# Reshaping a minibinder for a bacterial ester cyclase

A phenylalanine on a helix of this bacterial ester cyclase offers binders an aromatic surface, in a site whose loops are rich in glycine, proline and leucine.

Target sequence: MSEQNKQIVRHYFEGLDAQKSPPAEWVTPEFILHIAGSPDMNLNAALEFSVGLVTAVPNLTHPIVELVAEGDKVSYRGRYEGTQSAPYLGAMGPSGVLSATGAGVFRIADGKVAELWIWPDTMTVLQQLGVLPQQG

Starting minibinder, 67 residues: KTLDEKIARLGEIKNITYAERYMVIYGLAEYMAENGATERQKEALIRVEAETDEDREYADRMFELFQ

Predicted complex (target, then binder):
Amino acid sequence: MSEQNKQIVRHYFEGLDAQKSPPAEWVTPEFILHIAGSPDMNLNAALEFSVGLVTAVPNLTHPIVELVAEGDKVSYRGRYEGTQSAPYLGAMGPSGVLSATGAGVFRIADGKVAELWIWPDTMTVLQQLGVLPQQG
Amino acid sequence: KTLDEKIARLGEIKNITYAERYMVIYGLAEYMAENGATERQKEALIRVEAETDEDREYADRMFELFQ
Repeated sequence: MSEQNKQIVRHYFEGLDAQKSPPAEWVTPEFILHIAGSPDMNLNAALEFSVGLVTAVPNLTHPIVELVAEGDKVSYRGRYEGTQSAPYLGAMGPSGVLSATGAGVFRIADGKVAELWIWPDTMTVLQQLGVLPQQG
Repeated sequence: KTLDEKIARLGEIKNITYAERYMVIYGLAEYMAENGATERQKEALIRVEAETDEDREYADRMFELFQ
């Protein structure tokens, strides 16, 4: 059960990295994405959310650092890695490097991701992409 | 100066999803908590959030009308 659920999460991230968008084949029809600070998103809204970021960082990947599974939940620690080659929300970062952390919880149902709560390091990501002010 | 510029830019960005706009508002609020902000800057961010709420509510009503 827990190893099977961890493998579903690995497939989710593999699809995400390959398709540059949440992979429809690894989520349930009622998939909901929760990102701290933003309204909840269904799959279509999550796709729209991702367009700007993946356009700006076309080599974006989501390396997994650690997975912990229990019941129908899988907790993860992960990273956001890539190189900015176009503006994001009108901004360019000072170095062009995106390298930040994040964590979250997956809920698995019917062999797929039904729900995902993400807590990215939003301030670091947005500072690296030039959207937020830098520190002196 | 730089914080003022980022708040103003957020109000001017085209082709931004509501989720992205809220994410930037959230990030600016975190920045202000860690680095400080004037009351005027805080009020400006609150205004941007309120305008975003209004725009989203209007868009939701229009979508519902044309179903």

That phenylalanine is target F49, and the binder's second helix lies against it. All structures and outcomes here come from computation, and none has been checked at the bench. Each design is compared with the parent, the best design so far. Substitutions are always in the binder.

## Y22F, L28E, E30F and R56W

What happens with three new aromatic side chains and a relocated glutamate?

Prediction: Binding is predicted to weaken sharply, and no reliable pose emerges. L28E puts charge where leucine met target L132, a plausible cause that cannot be separated from the other substitutions.

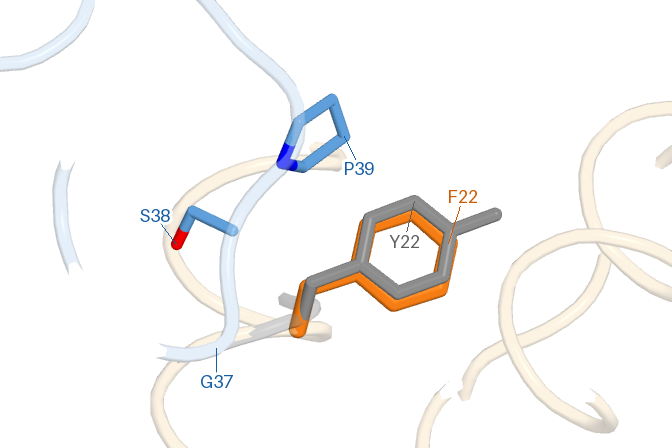
Y22F overlaid on the parent's pose, with the old side chain gray, the new orange, and target G37, S38 and P39 blue. Throughout, dashed lines are the polar contacts of just the one model drawn; some don't hold up in repeat predictions, and the text doesn't count them.

## I13M, A19V, Y22L and E34L

How do four nonpolar replacements fare?

Prediction: The design greatly underperforms in silico. All four touch the target, but position 19 loses its backbone hydrogen bond to target S38, and binder M23 leaves target Y88 and L126. Helix 2 may have shifted.

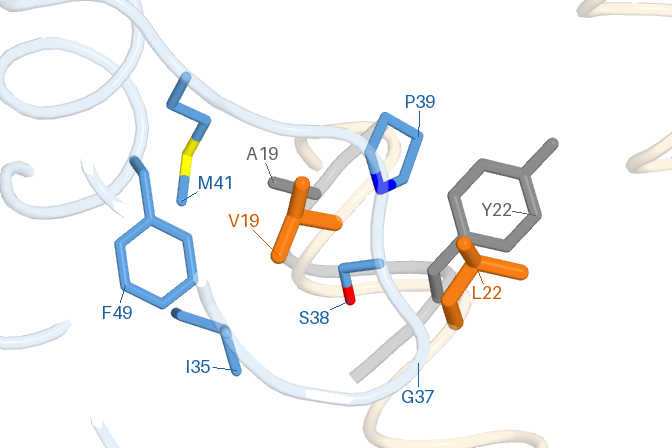
A19V and Y22L near target S38, P39, M41 and F49.

## R9Q, M23E, L28I and Y31F

What if helix 1 loses a charge and helix 2 gains one?

Prediction: Expected affinity is far lower, with no dependable placement. M23E is a likely culprit, since methionine lay among target F49, Y88 and L126, poor surroundings for a carboxylate.

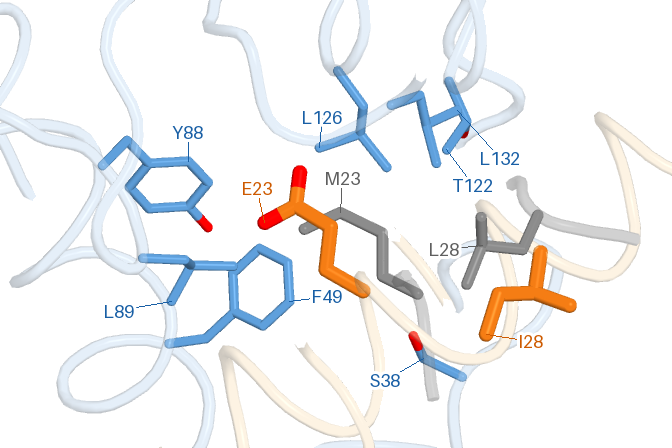
M23E and L28I overlaid on the parent's pose near target F49, Y88, L126 and L132.

## K6Y and E30Q

What comes of making two charged residues neutral?

Prediction: The pair is expected to enhance affinity, and both are carried forward. In helix 1, Y6 gives up lysine's hydrogen bond to target G130 but still covers target V131, L132 and P133. In helix 2, Q30 settles against target M123. Neutral side chains may suit these nonpolar surfaces, though neither substitution is tested alone.

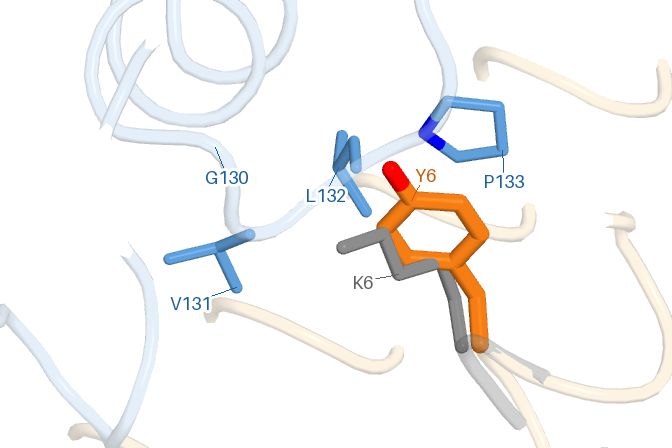
K6Y beside target G130 through P133.

## T17L, Y26S, L28I and N35S

How does the binder respond to two serines and two aliphatic replacements?

Prediction: It underperforms badly in silico and finds no convincing pose. Serine probably cannot fill the space that binder Y26 occupied against target A36, G37 and T122, although the other substitutions may contribute.

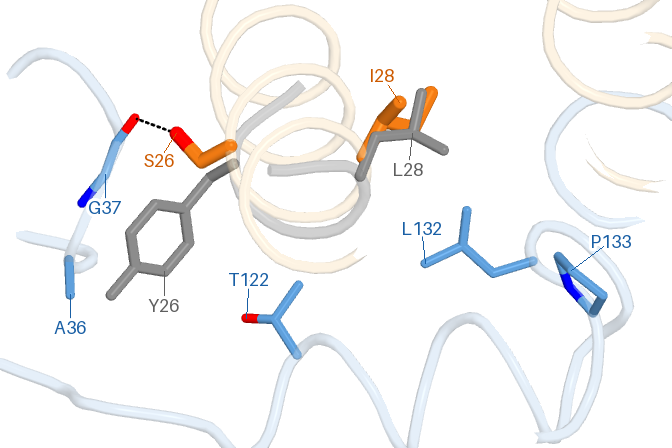
Y26S and L28I near target A36, G37, T122 and L132.

## L3Y and G27V

What does extra bulk in the first two helices do?

Prediction: It is expected to reduce affinity. Y3 reaches target P133, and V27 meets target T122, M123, L126 and L132, yet binder M23 and Y26 lose contacts. Valine may prop up a helix that glycine allowed to sit close.

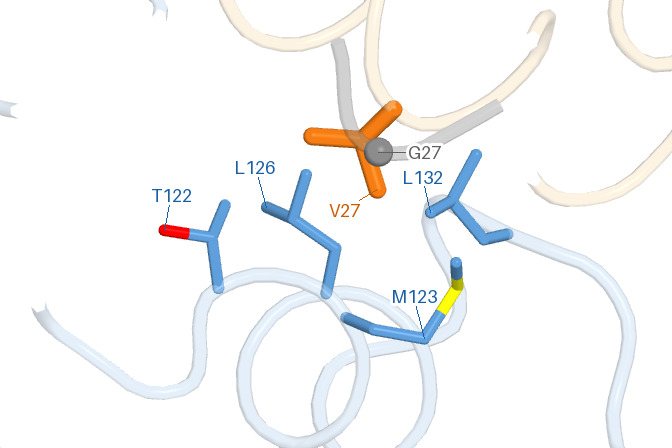
G27V facing target T122, M123, L126 and L132.

## R9N, I16E, E20K and G27I

What follows from rearranging charges and enlarging that glycine?

Prediction: Predicted affinity is much lower, and the pose is unresolved. E20K removes the glutamate that hydrogen-bonded to target Y88, I16E puts charge by target L89, and G27I may crowd the interface. Any could be responsible.

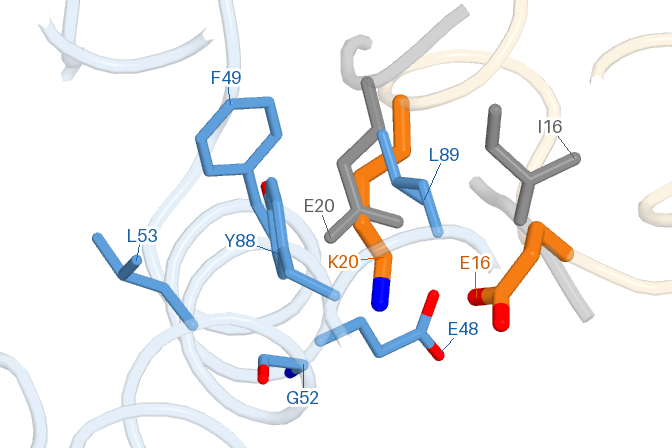
E20K and I16E near target F49, Y88 and L89.

## L28Y

How does tyrosine compare with leucine in helix 2?

Prediction: L28Y is predicted to strengthen binding and joins the parent. The ring keeps contact with target L132, extends onto target V131 and hydrogen-bonds to its backbone. Elsewhere, binder Y58 gains a hydrogen bond to the backbone of target G37. Broader packing, the new bonds or both could explain the gain.

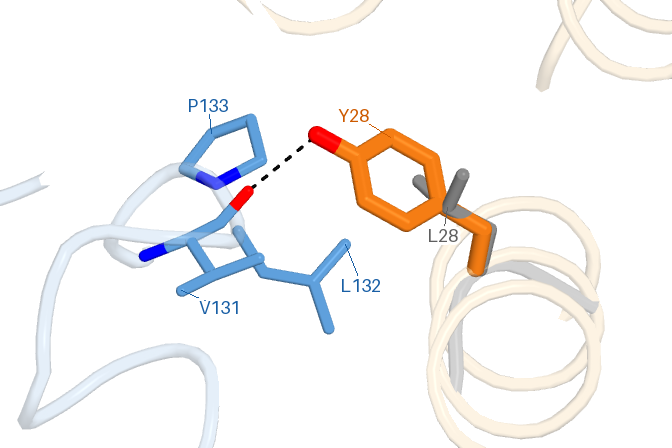
L28Y beside target V131, L132 and P133.

## Y26E

What if an acid replaces a ring in helix 2?

Prediction: Y26E underperforms in silico. Tyrosine rested on target G37 and T122, whereas glutamate finds no lasting partner here. Binder Y58 also loses its hydrogen bond, which may add to the cost.

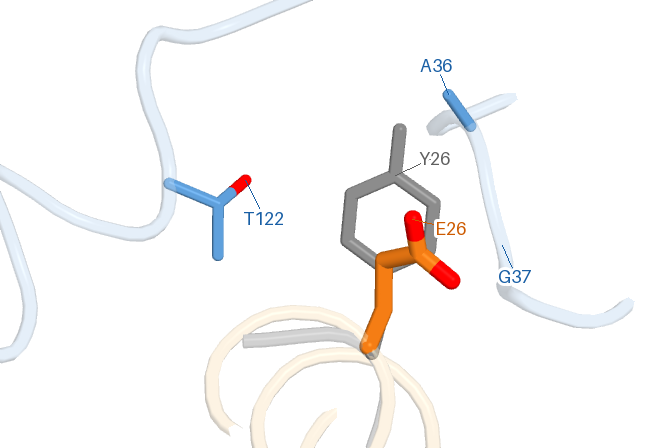
Y26E near target A36, G37 and T122.

## Y6S, Y22L, Y26T and E34M

What is the effect of replacing three tyrosines and a glutamate?

Prediction: The set is expected to reduce affinity greatly. S6 hydrogen-bonds to the backbone of target V131 but loses the ring's packing, and T26 only grazes target G37. L22 and M34 keep their partners, so lost aromatic coverage is a reasonable explanation.

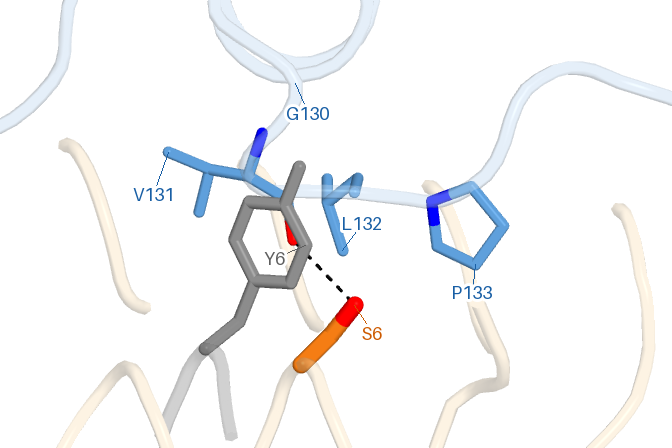
Y6S beside target G130 through P133.

## I13Q, I16L, Y28F and Y58F

How does altering a loop while removing two hydroxyls play out?

Prediction: Binding is predicted to be far weaker, with no trustworthy pose. The phenylalanines cannot hydrogen-bond to the backbone at target V131 and G37, and Q13 brings polarity toward target L89. Their separate effects are unclear.

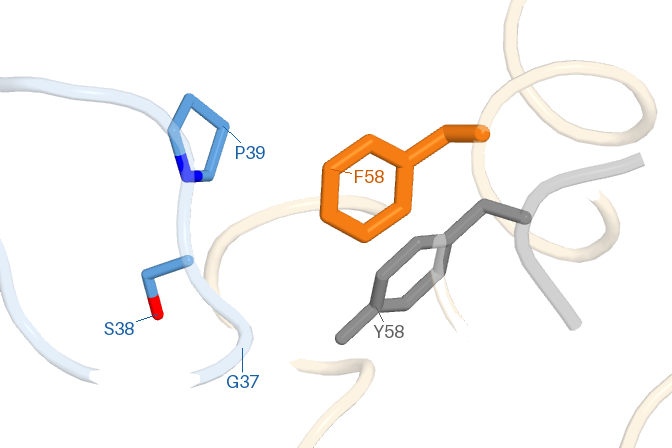
Y58F overlaid on the parent's pose near target G37, S38 and P39.

## I13V, Y26E, V48I and D60Y

What does Y26E do in different company?

Prediction: This combination outperforms the parent in silico, and all four substitutions are kept. E26 now hydrogen-bonds to target T122, V13 still touches target L89, and binder T17 and M23 reach target F49 and I35, respectively. I48 and Y60, in helices 3 and 4, make no persistent target contact. Since Y26E alone lost ground, its companions may adjust how the binder sits.

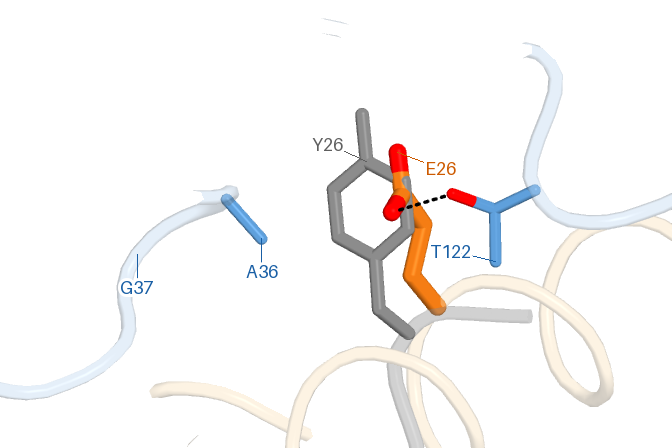
Y26E with target A36, G37 and T122.

## T17S and Y58V

What happens when a loop residue and a helix 4 residue shrink?

Prediction: Computed affinity drops steeply. S17 retains target E48 but loses target F49, V58 falls short of target G37, and binder E26 loses its hydrogen bond. The larger side chains may help brace the interface.

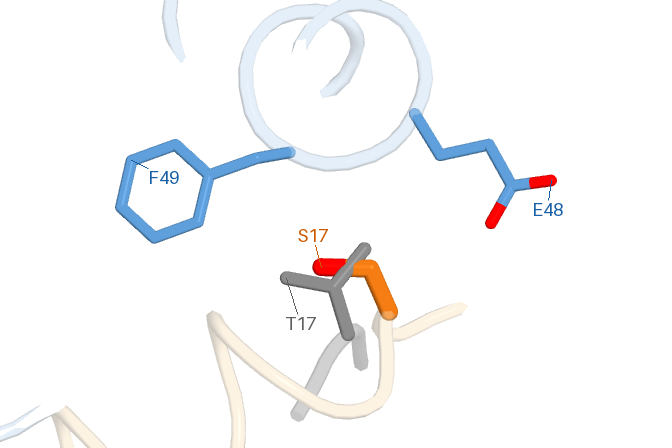
T17S beside target E48 and F49.

## Y6H, V13K, A19Y and Q30F

How do three new rings and a lysine perform?

Prediction: They are predicted to weaken binding substantially. H6 loses target V131, while K13 and F30 keep their partners. Y19 adds contacts with target I35 and S38, but binder T17 and Y22 lose some of theirs, suggesting that the ring displaces its neighbors.

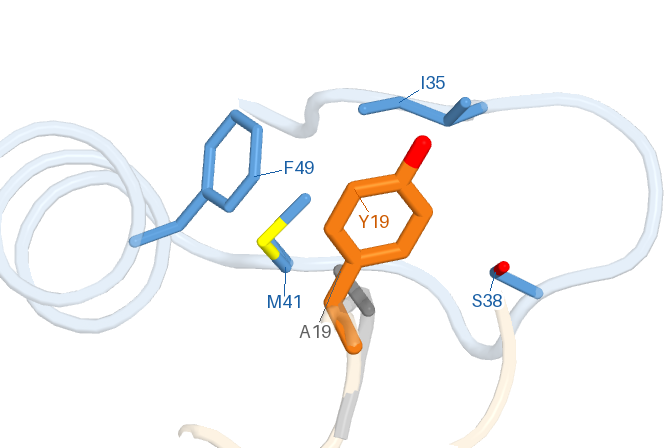
A19Y among target I35, S38, M41 and F49.

## Y28F

Does the hydroxyl at position 28 matter?

Prediction: Predicted affinity is essentially unchanged, and the parent keeps Y28. Phenylalanine loses the hydrogen bond but still covers target V131 and L132. The earlier gain from L28Y therefore probably owes more to the ring.

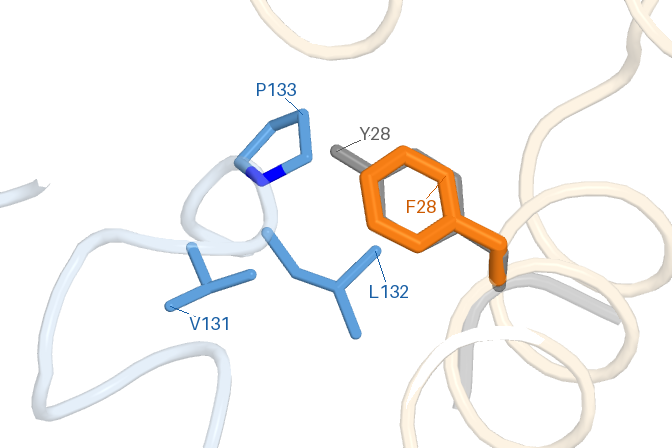
Y28F beside target V131, L132 and P133.

## Y22W, V24L, E26K and E34A

What does resurfacing helix 2 bring?

Prediction: The design underperforms in silico. L24 reaches target L89, and K26 bonds to the backbone of target A36 instead of to T122. However, W22 loses target G37, A34 loses target M123, and binder E20 separates from target Y88. These losses may outweigh the gains.

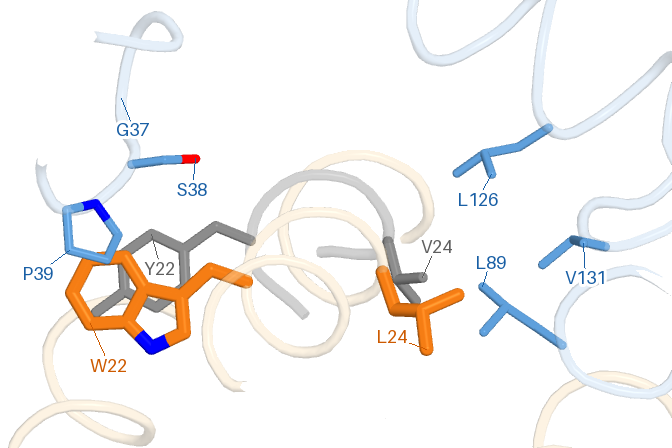
Y22W and V24L near target G37, S38, P39 and L89.

## Y18L and T38S

What about smaller residues early in helix 2 and in a loop?

Prediction: The design performs about the same in silico, so the parent stays. Leucine touches target P39 as tyrosine did, and binder position 38 has no stable target contact in either form.

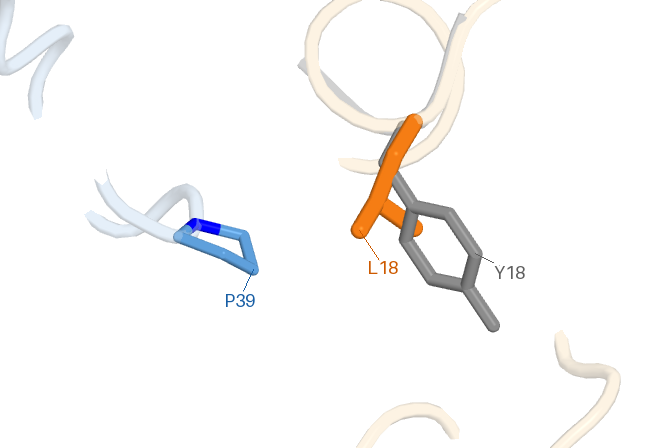
Y18L beside target P39.

## K6Y, I13V, Y26E, L28Y, E30Q, V48I and D60Y together

The best design carries these seven substitutions, and its predicted affinity is far higher than that of the starting binder.

Final sequence: KTLDEYIARLGEVKNITYAERYMVIEGYAQYMAENGATERQKEALIRIEAETDEDREYAYRMFELFQ

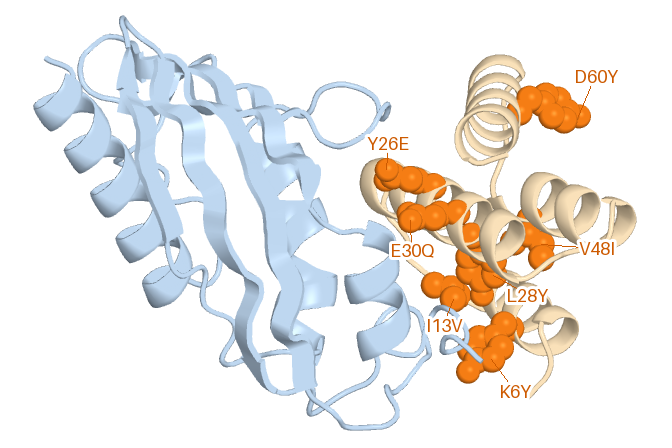
The final complex, with the target pale blue, the binder pale orange and substituted side chains as orange spheres.

## What this target wants from a binder

The predictions favor a helix seated closely against target F49, with a small A19, a nonpolar M23 and an E20 that hydrogen-bonds to target Y88. Binder T17 adds to that patch, while aliphatic residues at 13 and 16 cover target L89.

They also favor rings on the target's loops: binder Y6, Y28 and Y31 along target V131 to P133, and binder Y22 and Y58 around target G37 to P39. The evidence is cleanest at position 28, where phenylalanine serves about as well as tyrosine. Position 26 depends on context, with tyrosine packing on target T122 or glutamate hydrogen-bonding to it.

The modelled results discourage charge against nonpolar patches, extra bulk at binder positions 19 and 27, and trimming the rings at 6 and 58. These cautions come from grouped substitutions, so each remains an inference.